# Substitutions in a minibinder against a DUF4158 domain protein

The target is a DUF4158 domain-containing protein from the Bacillus cereus group.

Target sequence: MVSMQETAYPRLKSCPNYKELEKLFSPTSSEISWVKQKARNPFSQLGLLTMLKTFQCLNYFLPIRDTSSVIIEHIARKAKLDSPDQAEWDSYHRSGTGIRQIAMIREYRQAKIFNNQTHQIM

Starting binder sequence: MSKSERKYLKIYEKFVKRMLDLLEEALKGDDDAEKALKAARKAFKSSMKELKAIEDDDDDVSYRFRFLFNNVLFEFEEFILNWFKKKSQ

Co-folded model of the target and the binder:
């Protein structure tokens, strides 16, 4: 049973140190390939990848605008993606792209659960 | 709290109640995961349409409520999938 006692939106308010950035927020080559397959432009790829990595850490979807720029910049560096300017982030938020990308991450996670089920039993 | 915020909150409370009812129904009826997930996703889509009908175009509040709805749906989906995975073991 998943607990509902957590705050509705836990925040990554503290700046993670270098060790935490490397351990928790470094995308794998597989993850980078996946986001390039799912998003057409670099800022959408960075948005998707950032949400994937924070979701893996928090087990909760956190809006990009609540995510530390240190984390976003680390991910961009590792994936060799240019960081969007504010107008590009504003467009990303207005377009609802981030909301659609939540569904992609949910599906990615659910496929992992079903694959484990299928591998073990069916 | 603004008038539009109250509208979002009412839709959210209705959605959460519906999700709890679906959870209870799935656990009682021993429905398969696919049926429970389909019903939950349909309720989610209906709520998104209600949110879109609210006229609030600058809408950090609307955006944050959309994240809240998605997190509730995620929790429901995770619970259902893990519940039926555990039963298949």
């Amino acid at each position: 049973m998943v607990s509902m006692q957590e705050t509705a939106y836990p925040r990554l308010k503290s700046c993670p140190n270098y060790k935490e950035l490397e351990k928790l927020f470094s995308p794998t080559s597989s993850e980078i390939s996946w986001v390039k397959q799912k998003a057409r432009n670099p800022f959408s790829q960075l948005g998707l990848l950032t949400m994937l990595k924070t979701f893996q850490c928090l087990n909760y979807f956190l809006p990009i605008r609540d995510t530390s720029s240190v984390i976003i910049e680390h991910i961009a560096r590792k994936a060799k993606l240019d960081s969007p300017d504010q107008a590009e982030w504003d467009s990303y938020h207005r377009s609802g792209t981030g909301i659609r990308q939540i569904a992609m991450i949910r599906e990615y996670r659910q496929a992992k659960i079903f694959n484990n089920q299928t591998h073990q039993i069916m | 709290m603004s008038k539009s915020e109250r509208k979002y909150l009412k839709i959210y409370e209705k959605f959460v109640k519906r999700m709890l009812d679906l959870l209870e129904e799935a656990l009682k009826g021993d429905d398969d995961a696919e049926k429970a997930l389909k019903a939950a996703r349909k309720a989610f889509k209906s709520s998104m349409k209600e949110l879109k009908a609210i006229e609030d175009d600058d809408d950090d509040v609307s955006y944050r409520f959309r994240f809240l709805f998605n997190n509730v749906l995620f929790e429901f989906e995770e619970f259902i999938l893990n519940w039926f995975k555990k039963k298949s073991q």

Every structure and outcome described here is a computational prediction, and none comes from an assay.

## Round 1: F to L at position 84

If F to L at position 84 is made, the binder is predicted to bind the target better. In the binder's third helix, F84 only grazes target Q117, and the smaller L84 keeps no persistent contact with the target. Binder E78 also stops resting against target R109, although their salt bridge survives. These contacts do not explain the gain. The variant becomes the parent.

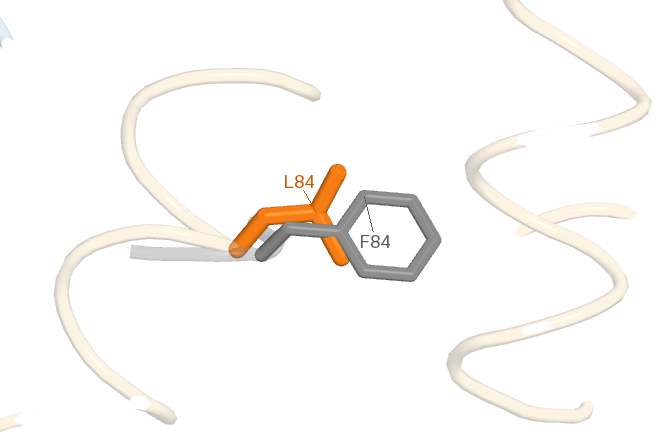
F to L at position 84, with the old side chain in gray and the new in orange; target residues, blue in these close-ups, are too distant to appear here. These views use one predicted model apiece and draw its polar contacts as dashes; the text counts only contacts that most of the models share.

## Round 2: N to M at position 70

By the model's reckoning, the variant with N to M at position 70 is a much weaker binder than the parent. N70, in the third helix, lies against target I102. Methionine might seem a natural partner for isoleucine, yet the variant cannot be placed on the target with confidence. The site may lack room for a longer side chain. The parent keeps N70.

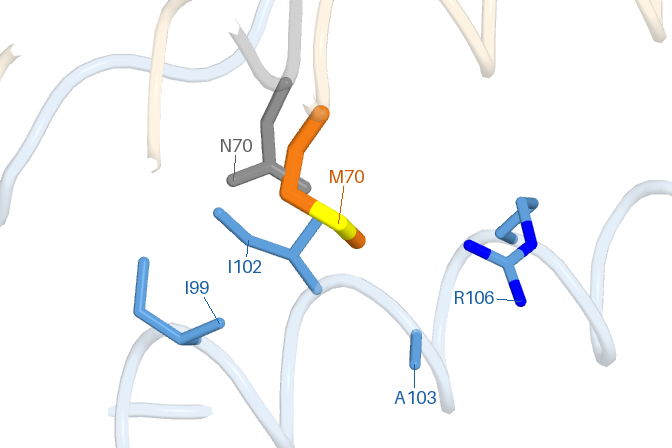
N to M at position 70, with target I99, I102, A103 and R106.

## Round 3: E to I at position 78

With E to I at position 78, predicted affinity falls far below the parent's. Binder E78, also in the third helix, forms a salt bridge with target R109. I78 gives this up and leans on target I113 instead. The new hydrophobic contact appears to be a poor exchange for the charge pair, and E78 stays.

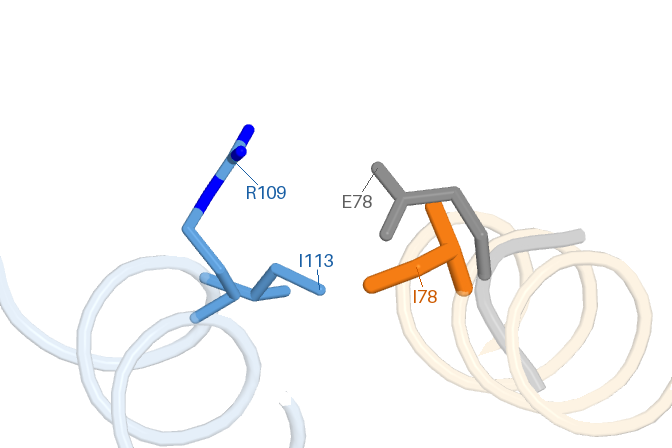
E to I at position 78, with target R109 and I113.

## Round 4: N to W at position 71

For binding to the target, N to W at position 71 is computed to be strongly unfavorable. From the third helix, N71 meets a target loop, nestling against Y60 and F61 and hydrogen bonding to the F61 backbone. With tryptophan, no reliable binding mode emerges. A backbone hydrogen bond demands a particular distance and angle, which a bulky ring probably cannot reproduce here. N71 is retained.

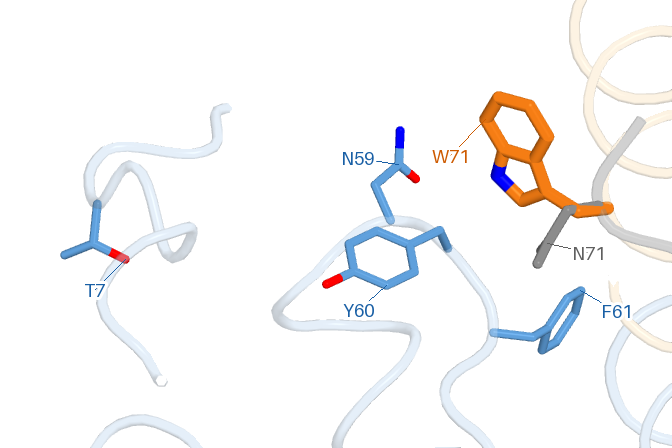
N to W at position 71, with target T7, N59, Y60 and F61.

## Round 5: E to R at position 77

E to R at position 77 likely makes a far poorer binder than the parent. In the binder's third helix, E77 pairs with the charge of target R106 and hydrogen bonds to target Q110. The arginine variant has no dependable placement. Losing the carboxylate is a plausible cause, perhaps compounded by bringing a positive charge up to R106. The parent is unchanged.

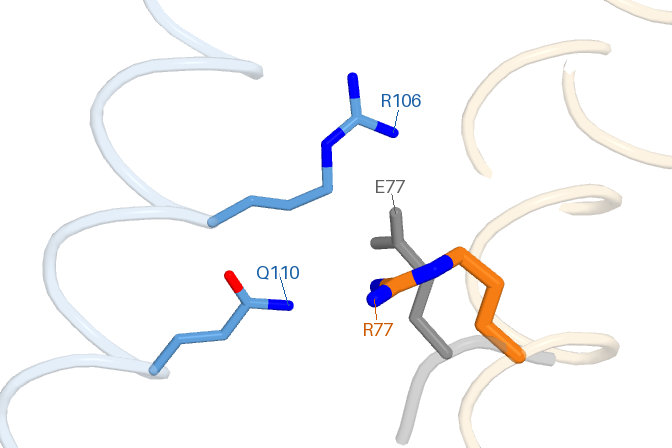
E to R at position 77, with target R106 and Q110.

## Round 6: L to K at position 73

Probably, L to K at position 73 leaves the binder holding the target much less tightly. Binder L73, a helical turn before E77, rests against target R106. An arginine offers a hydrocarbon stem as well as a charged tip, so leucine can be a suitable neighbor. Lysine may introduce repulsion, though the modelled complex is too uncertain to show it. L73 stays.

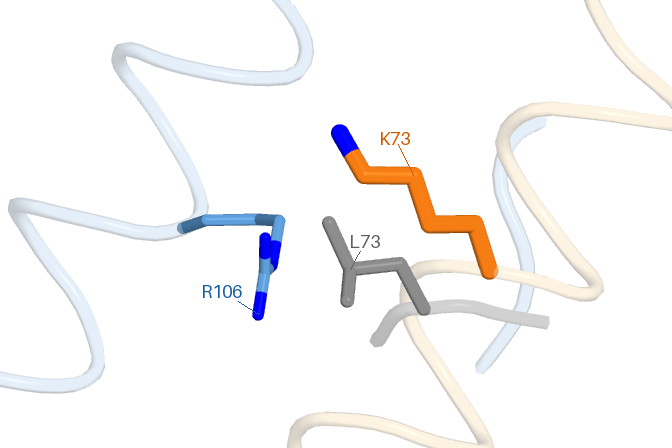
L to K at position 73, with target R106.

## Round 7: N to K at position 70

If N to K at position 70 is made, the binder is expected to bind far worse. The parent's contact between N70 and target I102 again gives way to an arrangement that cannot be trusted. Lysine and methionine differ in charge but are both long, which suggests that the compact shape of asparagine matters. N70 is kept.

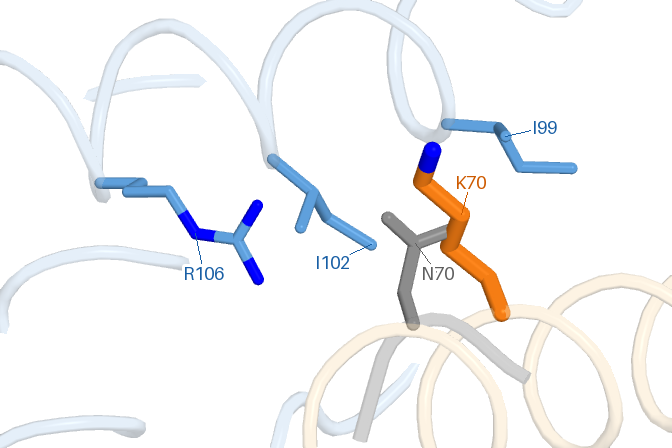
N to K at position 70, with target I99, I102 and R106.

## Round 8: E to M at position 78

The model rates the variant with E to M at position 78 a weaker binder than the parent. Like isoleucine, M78 trades the salt bridge with target R109 for contact with target I113. The penalty is smaller, perhaps because a flexible, unbranched chain is easier to accommodate, but the parent keeps E78.

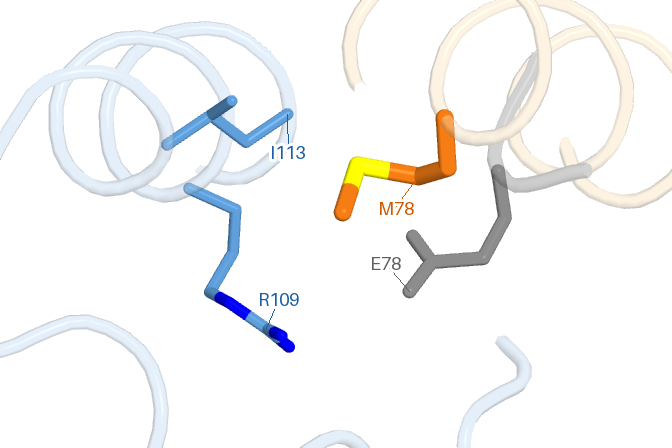
E to M at position 78, with target R109 and I113.

## Round 9: R to M at position 64

With R to M at position 64, predicted affinity roughly matches the parent's. R64, early in the binder's third helix, forms a salt bridge with target D66, whereas M64 merely brushes target R65. The bridge seems to be worth little overall, possibly because it also holds a positive charge near R65. With no clear gain, R64 remains.

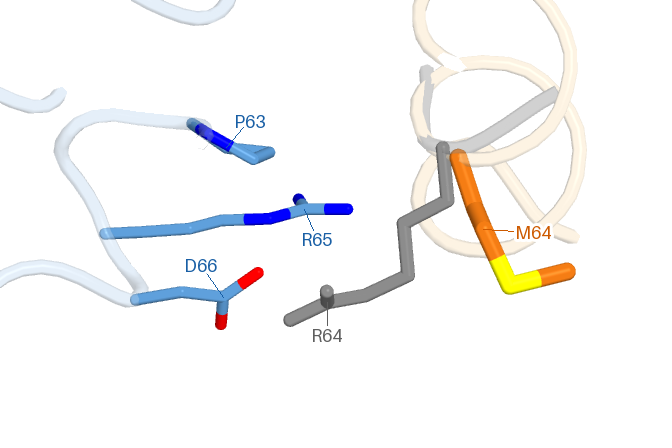
R to M at position 64, with target P63, R65 and D66.

## Round 10: E to P at position 77

E to P at position 77 is modelled as highly unfavorable for binding. Proline cannot supply the salt bridge to target R106 or the hydrogen bond to target Q110, and the variant's position on the target is unresolved. As with arginine, the missing carboxylate may be responsible. Proline also lacks a backbone NH and could distort the helix. The substitution is dropped.

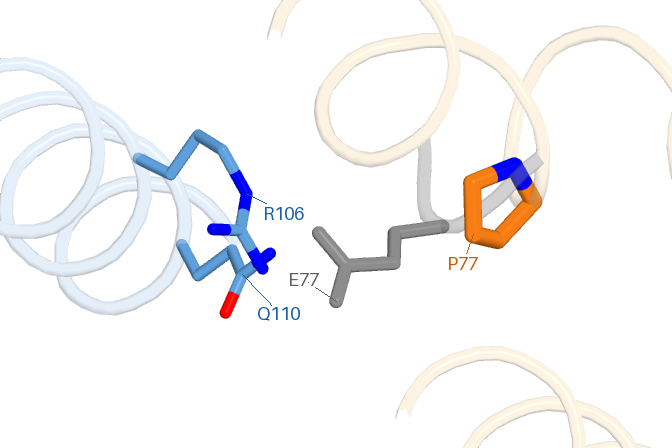
E to P at position 77, with the variant laid onto the parent's pose beside target R106 and Q110.

## Round 11: E to V at position 78

The binder with E to V at position 78 is predicted to be much poorer than the parent. The salt bridge to target R109 disappears, and the short valine finds no lasting partner in its place. Valine's low helix propensity may add to the cost. E78 stays.

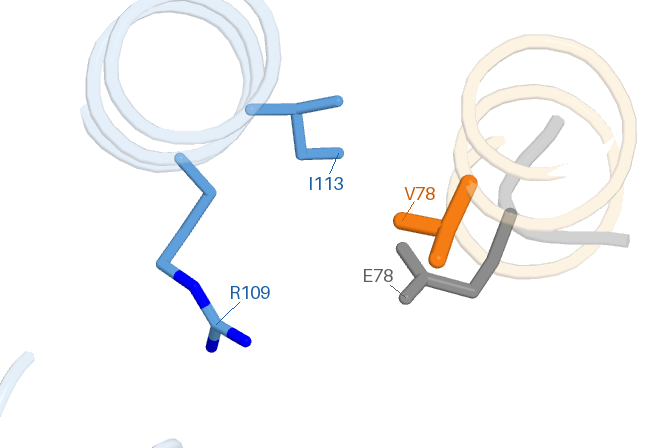
E to V at position 78, with target R109 and I113.

## Round 12: N to H at position 71

In the prediction, N to H at position 71 leaves the binder gripping the target less tightly. H71 still lies against target Y60 but loses the contact with F61, including the backbone hydrogen bond. The binder settles differently: its N70 gains a hydrogen bond to target R106, its L81 meets target I113, and its R41 moves away from the like charge of R106.

These changes look helpful but apparently do not make up for the loss. Histidine is less damaging than tryptophan, yet both results suggest that the loop suits a small amide. The parent keeps N71.

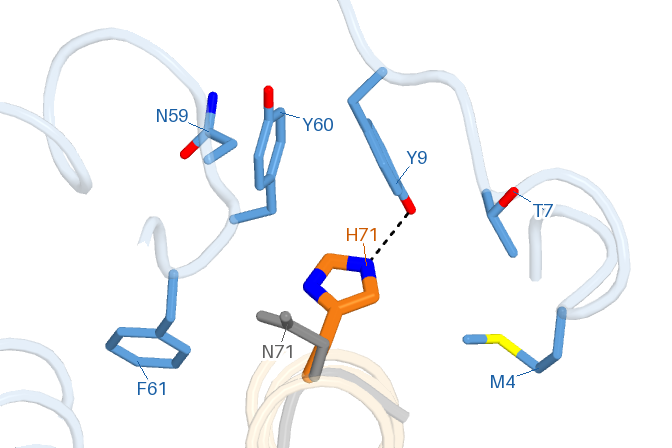
N to H at position 71, with target M4, T7, Y9, N59, Y60 and F61.

## Round 13: E to Q at position 78

If E to Q at position 78 is made, the binder is predicted to bind far worse. Q78 loses the salt bridge with target R109 and only skims target I113, while binder F74 also loses touch with R109. Because glutamine nearly preserves the shape of glutamate, this is the clearest sign that the negative charge itself matters. E78 is retained.

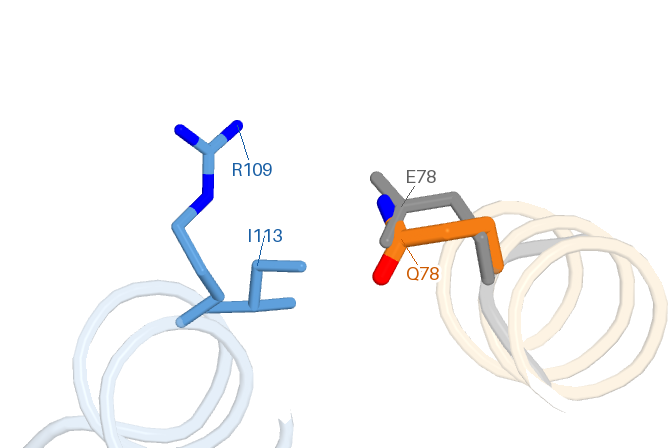
E to Q at position 78, with target R109 and I113.

## Round 14: F to A at position 74

By the model's reckoning, the variant with F to A at position 74 is a much stronger binder than the parent. In the middle of the third helix's binding face, F74 contacts target F55, F61, R106 and R109. A74 retains only F61 and R106, but binder E78 now reaches target F55.

The ring may have been crowding the interface, so that removing it lets its neighbors seat more comfortably. Alanine also favors helices. A residue that touches much of the target need not be one that fits well. This variant, which still carries L84, becomes the parent.

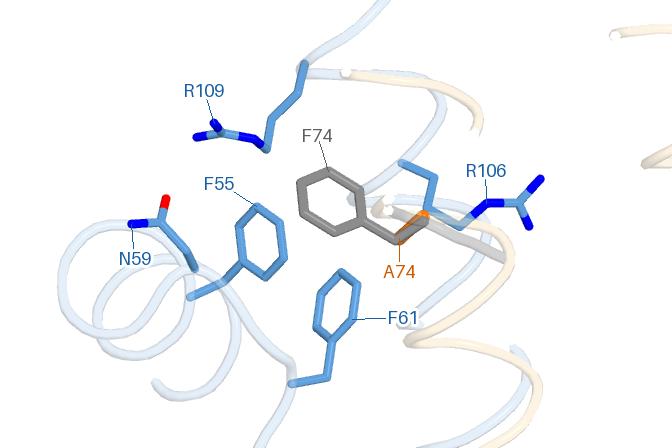
F to A at position 74, with target F55, N59, F61, R106 and R109.

## Round 15: Y to R at position 12

With Y to R at position 12, computed affinity drops below that of the new parent. The position lies in the binder's first helix, and neither residue makes sustained contact with the target. Interface contacts therefore leave the decline unexplained, although an effect on the binder's own fold is possible. Y12 stays.

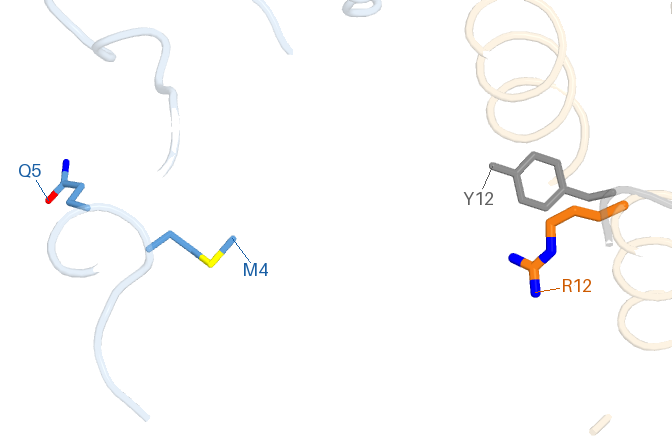
Y to R at position 12, with target M4 and Q5.

## Round 16: K to E at position 85

K to E at position 85 has essentially no predicted effect on binding. Near the end of the binder's third helix, K85 lies along target I113 and Q117. With E85 the binder repositions, and the side chain meets I113 and F114. These partners are uncharged, which may be why either charge serves. The parent keeps K85.

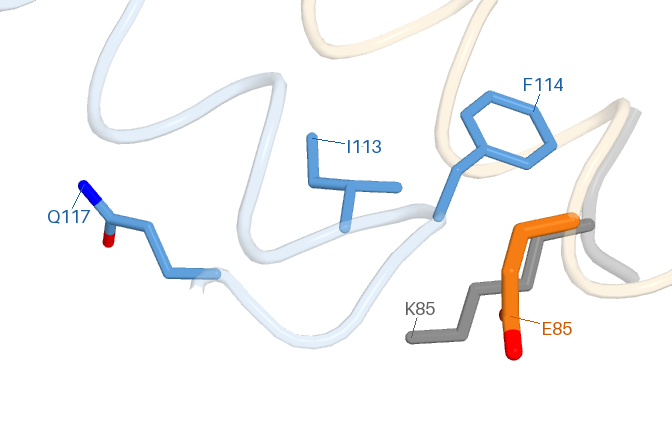
K to E at position 85, with target I113, F114 and Q117.

## The final design

The best design combines F to L at position 84 with F to A at position 74. It is predicted to bind far better than the starting binder, and its interface is modelled with confidence.

Final sequence: MSKSERKYLKIYEKFVKRMLDLLEEALKGDDDAEKALKAARKAFKSSMKELKAIEDDDDDVSYRFRFLFNNVLAEFEEFILNWLKKKSQ

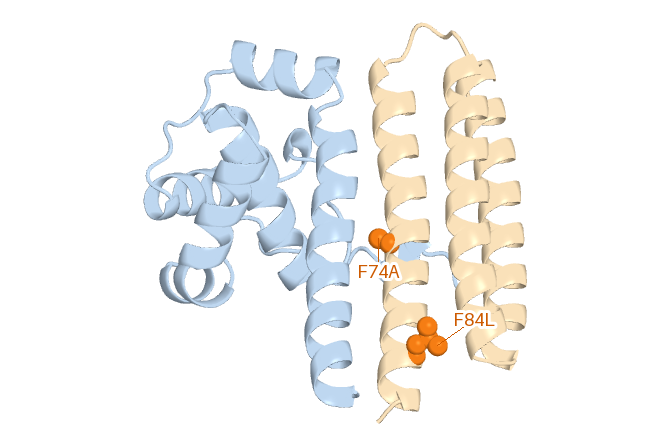
The final complex, with the target in pale blue, the binder in pale orange and the side chains that differ from the start as orange spheres.

## What this target wants from a binder

The predictions favor an interface carried by the binder's third helix. Binder F67 sits among target M51, F61, L62, P63, I99 and I102, with binder Y63 and R66 also against I99 and binder D60 paired with target R65. These binder positions were never varied, so their value is inferred from contacts alone.

Among the tested positions, the predictions favor acids at 77 and 78, facing target R106 and R109, and leucine over lysine at 73. They favor compact side chains in the center: asparagine at 70 against target I102, asparagine at 71 for the hydrogen bond to the target F61 backbone, and alanine at 74. Positions 64 and 85 tolerate the changes tried, while L84 and Y12 are preferred for reasons the contacts do not reveal.

The changes to avoid, by these predictions, are extra bulk at 70, 71 or 74, a positive charge at 73 or 77, proline at 77, and any trade of the charge at 78 for a neutral side chain.